# Side-chain substitutions in a minibinder against an alpha-L-arabinofuranosidase B-like protein

Target, an alpha-L-arabinofuranosidase B-like protein from Actinomycetes (possibly a single domain): MGTSFQSFNFPDRFIRHANFQGELTPIASELDRHDATFAIVRGLADPDLISIQSRNFPIHYLRHQGFRIRLHEGPVGALGVPPPETDEMKLMRKDATFEMVPGLADPASASFRSFNFPDRFLRHRDFHLFLDPVNDELSRKDATFKVVDGFIPDDPIH

Starting design, a 66-residue minibinder: MSEEEKKENKEIVMILMYLASIAYDAAEYVKNQSKDEEIRKEAQKAMDDALSIYQKLRKIYGKLEQ

The predicted pose of the binder on its target:
């Protein structure tokens, strides 16, 4: 089931990938709608937590790297060939795993705590996505997202 | 171009953007694993090329949306 993530404090903007980076933008084009549609799946490093899988790039997940959020290939390779389980892939699994908690600025919404940096949350800053400590009212709002139905509905037959 | 052809072409372009992302990640893996500076530079160039290909494909997709 497709999912999109609406910013709490910029409700005209949604999480999407662009240039293989996590961004917060208005969604205008059909391609934007694809880029903003994800699936919440079992965490790549912890099955009790979650990972955020791209729908249009179905072997890619949101992960932090250098505290920037980016889109990156996960453990399932393309064309039916799984990627090798390297140290880098093991780290990617951890970087792509989040705890979904009640929104830090709105308990009816959600925030996403890092599995391997538990003092940090997925948030937008200057309309880019980062993994940052959250220690004031603004950052709590920036780290809060409404989890909504994805812009692209599932293709039931094809 | 018919609506069916347009839909098929959009699907092809989407797959190509997806392959560009895979190529970018593969080149990055090579860069991160190598201590040889020339190999790291070539891997970085491959990453840049994959991103450039992706950006061109986004423009093509945009034309097909019209």

The site on the target combined an acidic helical stretch (Glu30 to Asp35), loops bearing Asn19, Phe20 and Phe57, and strand residues including His60 and Arg70 to Glu73. The binder met it with two helices, the first contributing residues between Lys10 and Gln33 and the second between Leu51 and Glu65. All structures and outcomes described here were computed, by predicting each complex and assessing its interface, and none was measured. Each variant was built on, and compared with, the best design so far, called the current lead.

## Lys10 to Phe

Replacing Lys10 with Phe weakened predicted binding. This first-helix lysine had rested against the target's Glu30 and formed a salt bridge with it. The variant could not be placed reliably on the target, but a phenyl ring cannot pair with a carboxylate in that way, so the lost charge was a likely cause.

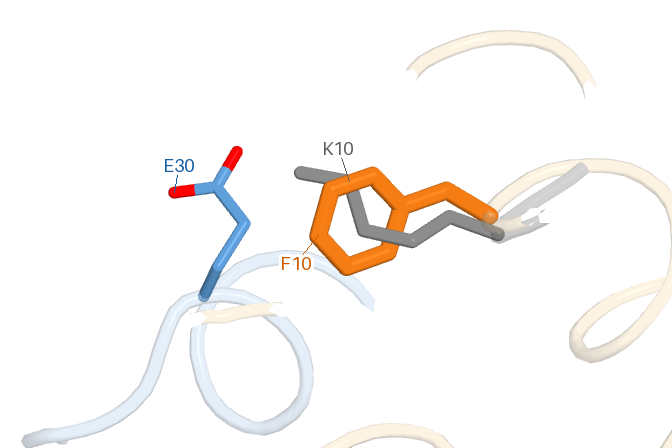
Lys10 to Phe beside the target's Glu30, with the old side chain in gray, the new one in orange and target residues in blue. Here and below, any dashes link polar atoms that lie close in one sampled model; the text counts only contacts that most of the models share.

## Met14 to Tyr and Arg58 to Asn

With Met14 changed to Tyr and Arg58 to Asn, predicted binding was far weaker, and no dependable binding mode emerged. Met14 had fitted against the target's Leu31, His34 and Asn56, while Arg58 had formed salt bridges with its Asp32 and Asp35. A rigid ring may have fitted poorly, and a short, neutral asparagine could not replace the ion pairs, but the two effects were not separable.

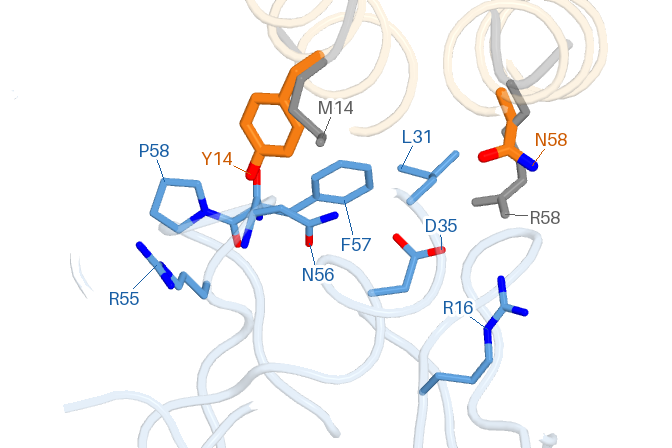
Met14 to Tyr and Arg58 to Asn, laid onto the earlier pose, with target residues including Leu31, Asp35 and Asn56.

## Ser21 to Leu and Arg58 to Trp

Substituting Leu for Ser21 and Trp for Arg58 also gave much weaker predicted binding and an uncertain placement. Ser21 had sat among the target's Phe20, Phe57 and His60, hydrogen bonding to the histidine. Leucine added bulk without a hydroxyl, and tryptophan removed the charge facing the target's aspartates; either could have been responsible.

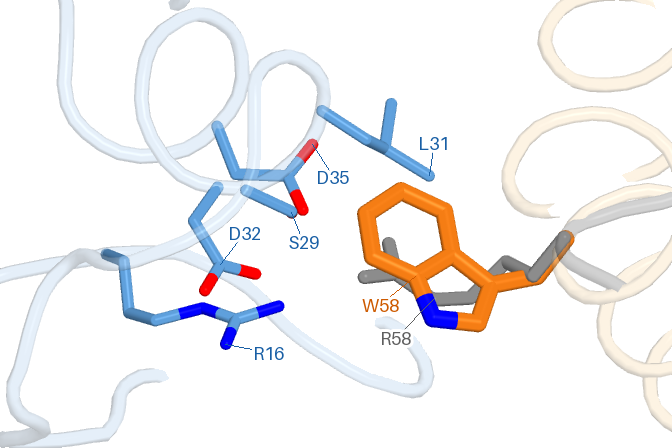
Arg58 to Trp, laid onto the earlier pose, near the target's Leu31, Asp32 and Asp35.

## Tyr18 to Glu and Ala20 to Thr

The combination of Tyr18 to Glu and Ala20 to Thr sharply weakened predicted binding, leaving the complex poorly defined. Tyr18 had covered the target's Phe57, Pro58, Ile59 and His60, whereas Ala20 had only grazed its Phe20. A carboxylate may have been costly on this largely nonpolar patch, although the branched threonine could also have interfered.

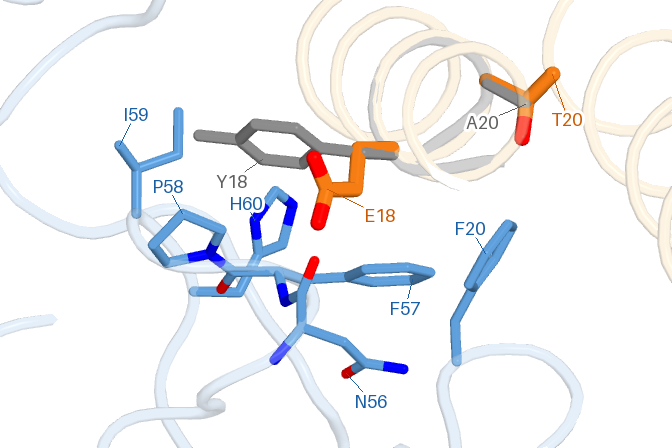
Tyr18 to Glu and Ala20 to Thr, laid onto the earlier pose, with the target's Phe20 and Asn56 to His60.

## Asn9 to Leu, Asp25 to Gln and Tyr29 to Arg

Predicted binding became stronger when Asn9 was changed to Leu, Asp25 to Gln and Tyr29 to Arg, and this variant became the current lead. Asp25 had bonded to the target's His60, Arg70 and Glu73 backbone, but had also put a negative charge near the Glu73 carboxylate. Neutral Gln25 instead hydrogen bonded to the backbone of the target's Leu71 and Glu73 and lay against His72. Position 29 exchanged contact with the target's Thr86 for a salt bridge with Glu88, while position 9 made no lasting contact in either form. Better charge matching was a plausible explanation, though no single substitution could be credited.

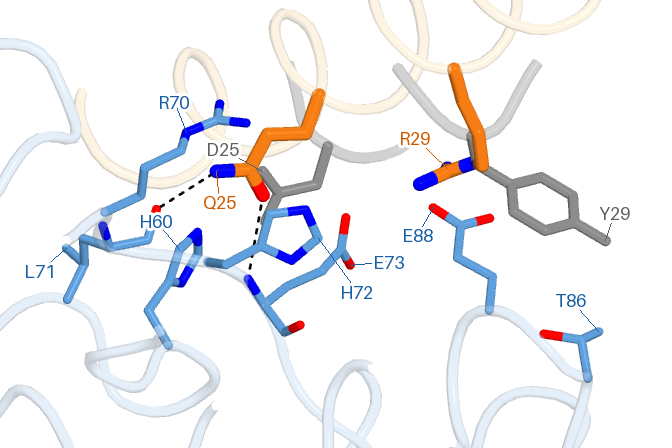
Asp25 to Gln and Tyr29 to Arg with the target's His60, Arg70 to Glu73, Thr86 and Glu88.

## Tyr18 to Ser

Shortening Tyr18 to Ser strengthened predicted binding, and the substitution was carried forward. In the current lead, the tyrosine had touched the target's Phe57 and Pro58; serine reached only Phe57. The binder's Tyr54 also lost contact with that phenylalanine. These losses did not explain the gain, but a large ring was evidently unnecessary at position 18.

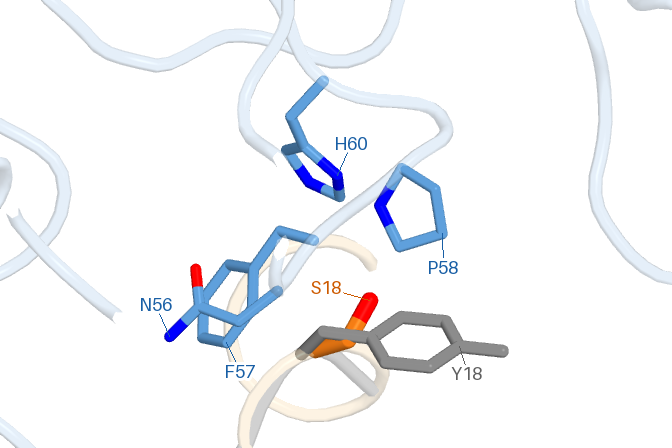
Tyr18 to Ser beside the target's Asn56, Phe57, Pro58 and His60.

## Met17 to Tyr and Leu51 to Gln

Changing Met17 to Tyr and Leu51 to Gln gave stronger predicted binding, and both entered the current lead. Tyr17 preserved methionine's packing against the target's Leu31 and Phe57 and added a hydrogen bond to Asp35. A ring tipped with a hydroxyl seemed well suited to a nonpolar surface bordered by a carboxylate. On the second helix, Leu51 had rested on the target's Asn19, whereas Gln51 merely brushed Asn19 and Phe20.

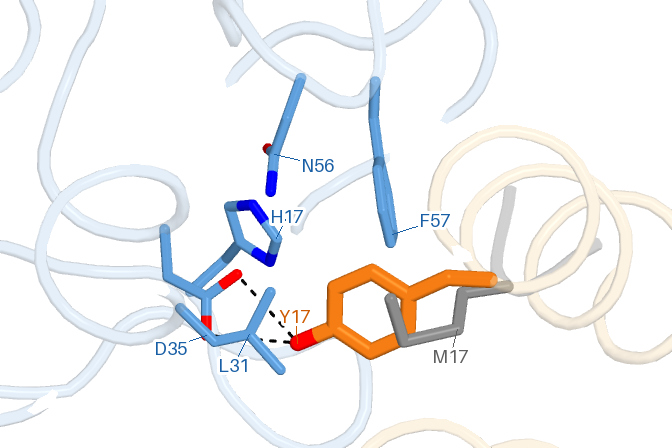
Met17 to Tyr among target residues including Leu31, Asp35 and Phe57.

## Ser18 to Glu, Tyr24 to Glu and Tyr54 to Asn

A variant with Glu for both Ser18 and Tyr24, and Asn for Tyr54, had far weaker predicted binding and no well-defined position. Ser18 had touched the target's Phe57, both tyrosines had lain against its Phe20, and Tyr54 had also hydrogen bonded to the backbone of its Asn19. Removing rings and bringing charges toward these phenylalanines probably undermined the packing, in proportions that remained unknown.

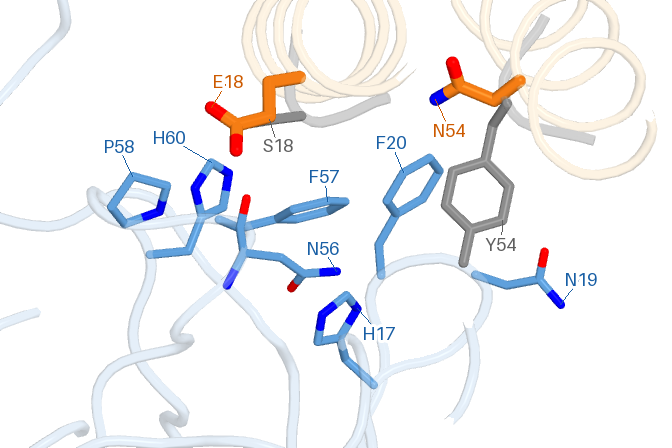
Tyr54 to Asn and Ser18 to Glu, laid onto the earlier pose, with target residues including Asn19, Phe20 and Phe57.

## Tyr17 to Ile, Tyr61 to Ala and Glu65 to Trp

Predicted binding fell steeply with Tyr17 to Ile, Tyr61 to Ala and Glu65 to Trp, and the binder's placement became unreliable. Tyr61 had hydrogen bonded to the target's Glu30 and covered Leu31, and Glu65 had bonded to the backbone of both, despite the nearby like charge. Together with the loss of the Tyr17 hydroxyl, the substitutions likely stripped away much of the hold on this acidic stretch.

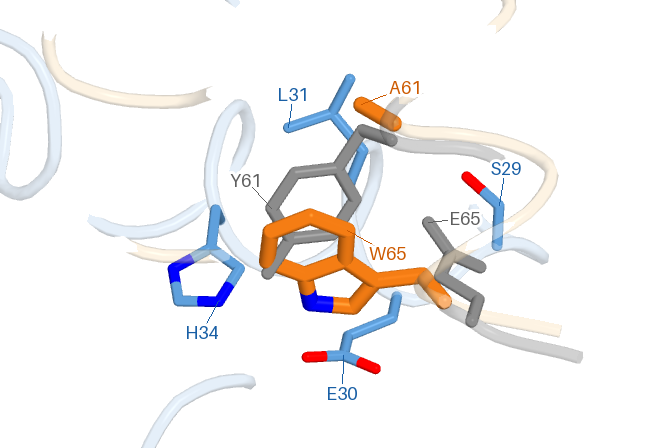
Glu65 to Trp and Tyr61 to Ala, laid onto the earlier pose, near the target's Ser29, Glu30, Leu31 and His34.

## Tyr17 to Arg, Ser21 to Asp and Glu28 to Asp

Exchanging Tyr17 for Arg, and both Ser21 and Glu28 for Asp, made predicted binding much weaker, with no trustworthy geometry. Arginine could in principle pair with the target's Asp35, but positions 17 and 21 had both faced its Phe57, where charges may be hard to accommodate. Glu28 had formed a salt bridge with the target's Arg70, which a shorter aspartate might have struggled to reach.

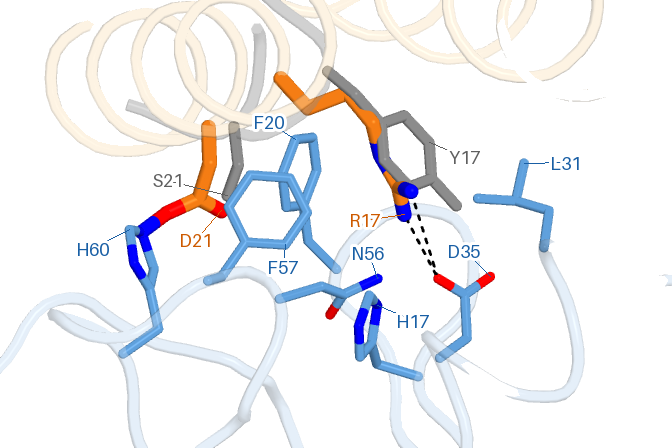
Tyr17 to Arg and Ser21 to Asp with target residues including Phe20, Asp35, Phe57 and His60.

## Tyr17 to Met

Returning Tyr17 to Met weakened predicted binding. Methionine still lay against the target's Leu31 and Phe57, but the contact and hydrogen bond with Asp35 disappeared. Because Gln51 stayed in place, this variant isolated a benefit of the tyrosine, most likely from its reach to that aspartate.

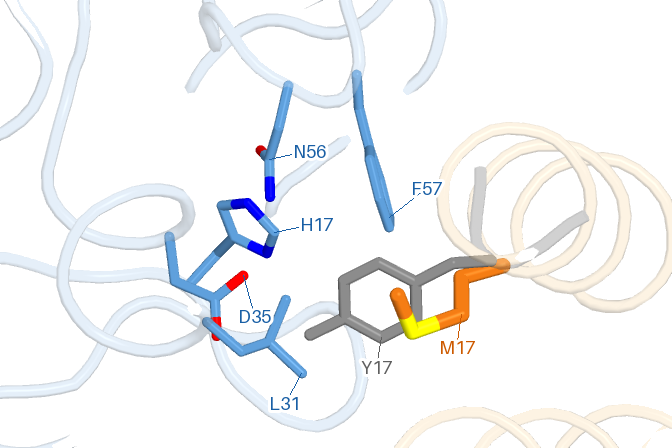
Tyr17 to Met near target residues including Leu31, Asp35 and Phe57.

## Ile22 to Val, Gln51 to Tyr and Tyr54 to Val

Together, Ile22 to Val, Gln51 to Tyr and Tyr54 to Val left predicted binding far weaker and the arrangement of the chains uncertain. Ile22 had packed against the target's Ile59 and His60, and valine offered less reach. Val54 could not supply the hydrogen bond to the target's Asn19 backbone, and a new ring at the peripheral position 51 did not rescue the variant.

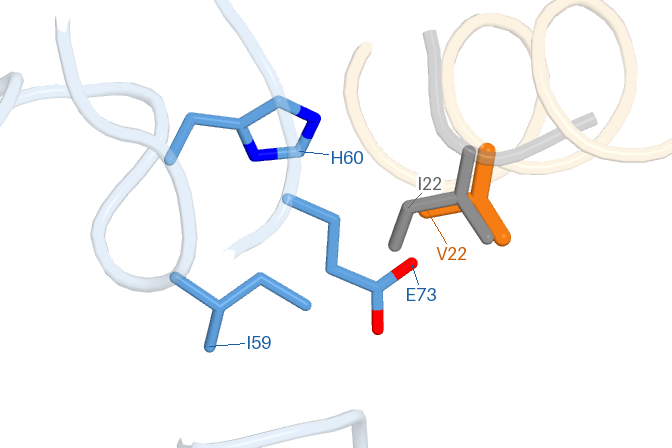
Ile22 to Val, laid onto the earlier pose, beside the target's Ile59, His60 and Glu73.

## Tyr54 to Arg

Substituting Arg for Tyr54 alone made predicted binding far weaker, and no credible complex was obtained. Arginine is long and can donate hydrogen bonds, but it is also flexible and charged. The result suggested that the target's Asn19 and Phe20 were better served by a neutral, rigid ring holding its donor in place.

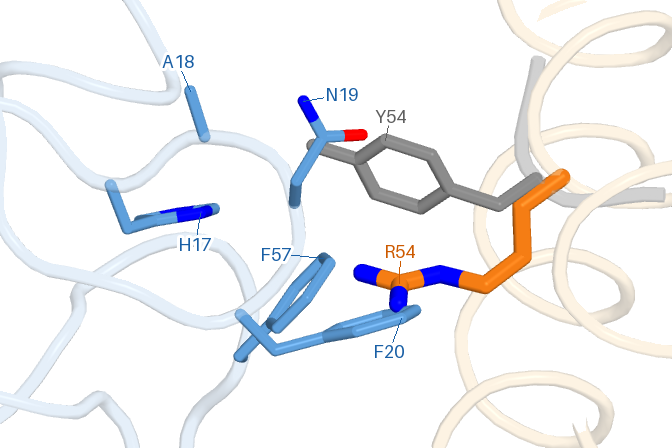
Tyr54 to Arg, laid onto the earlier pose, with the target's His17 to Phe20 and Phe57.

## Tyr24 to Ile and Tyr54 to Met

With Ile in place of Tyr24 and Met in place of Tyr54, predicted binding was again much weaker, and the binder's position was in doubt. Both replacements were hydrophobic, but neither retained a ring against the target's Phe20, and methionine lacked the hydroxyl for its Asn19 backbone. Hydrophobicity alone appeared insufficient for this pair of positions.

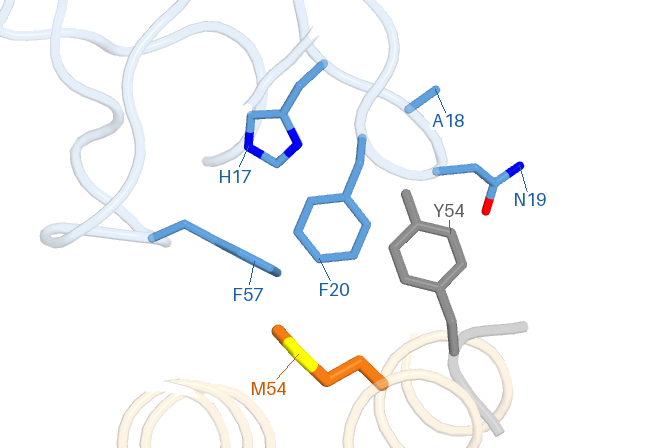
Tyr54 to Met beside the target's His17 to Phe20 and Phe57.

## Gln33 to Asn

Changing Gln33 to Asn left predicted binding essentially unchanged, and the current lead was kept. The glutamine had only skimmed the target's Glu88, and the shorter amide made no persistent contact, so this edge of the interface probably contributed little.

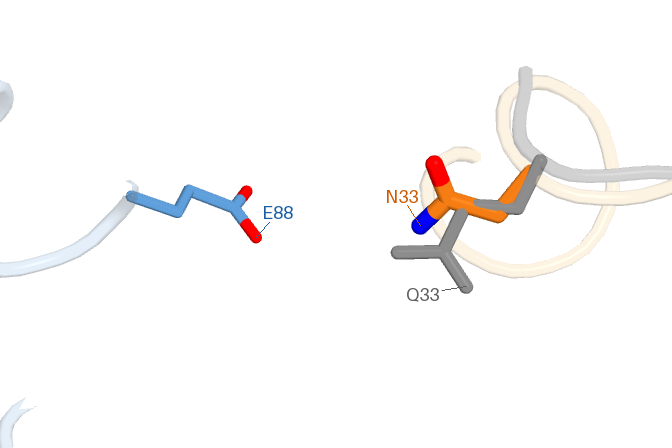
Gln33 to Asn near the target's Glu88.

## Tyr17 to Met, Gln25 to Asn and Tyr61 to Phe

Weaker predicted binding followed the combination of Tyr17 to Met, Gln25 to Asn and Tyr61 to Phe. Positions 17 and 61 kept their nonpolar packing but lost hydrogen bonds to the target's Asp35 and Glu30, respectively. Asn25 bonded to the target's Arg70 and Glu73, replacing glutamine's backbone bonds. Since Met17 had been unfavorable by itself, the effects of the other two substitutions remained unresolved.

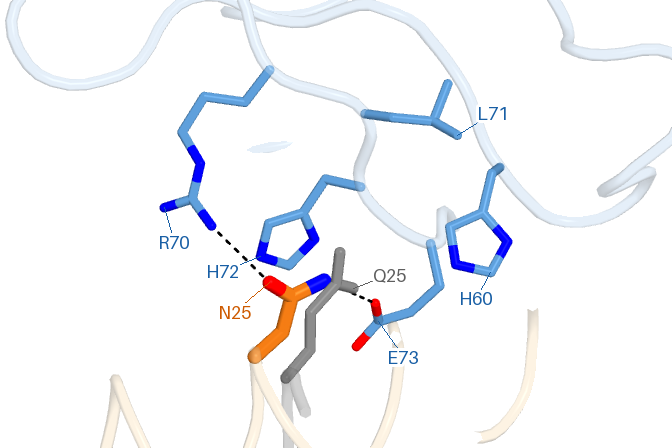
Gln25 to Asn with the target's His60 and Arg70 to Glu73.

## The final design

The best design overall carried Asn9 to Leu, Met17 to Tyr, Tyr18 to Ser, Asp25 to Gln, Tyr29 to Arg and Leu51 to Gln. Its predicted binding was far stronger than that of the starting design, and its interface was modelled with confidence, although the Arg29 salt bridge was no longer among its contacts.

Final sequence: MSEEEKKELKEIVMILYSLASIAYQAAERVKNQSKDEEIRKEAQKAMDDAQSIYQKLRKIYGKLEQ

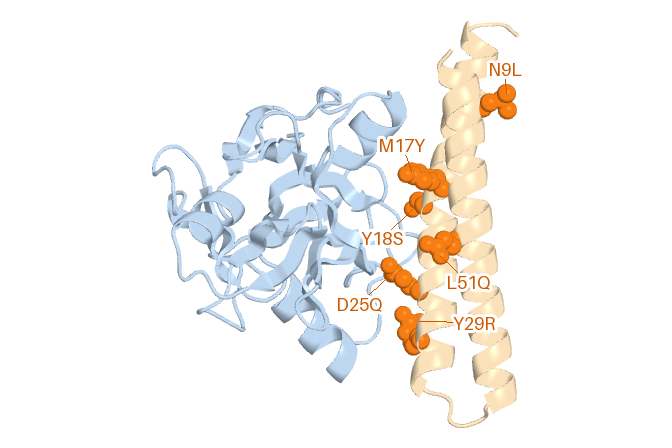
The final complex, with the target in pale blue, the binder in pale orange and the side chains that differ from the start as orange spheres.

## What the predictions favor against this target

The predictions favored tyrosines that pack and hydrogen bond at once: binder Tyr54 at the target's Asn19 and Phe20, and Tyr17 across its Leu31, Phe57 and Asp35. Single substitutions also supported Lys10 opposite the target's Glu30, and a small serine over tyrosine at position 18.

Other preferences were less certain because they rested on combined changes. On the target's acidic stretch, these were binder Met14, Arg58, Tyr61 and Glu65. Around the target's Phe20 and His60, they were a small polar Ser21, an aliphatic Ile22 and an aromatic Tyr24. Along its Arg70 to Glu73 strand, they were a neutral amide at position 25 and a long acidic Glu28.

The changes to avoid, on these predictions, were replacing Tyr54, removing the positive charges facing the target's acidic stretch and, more tentatively, placing carboxylates against its Phe20 and Phe57.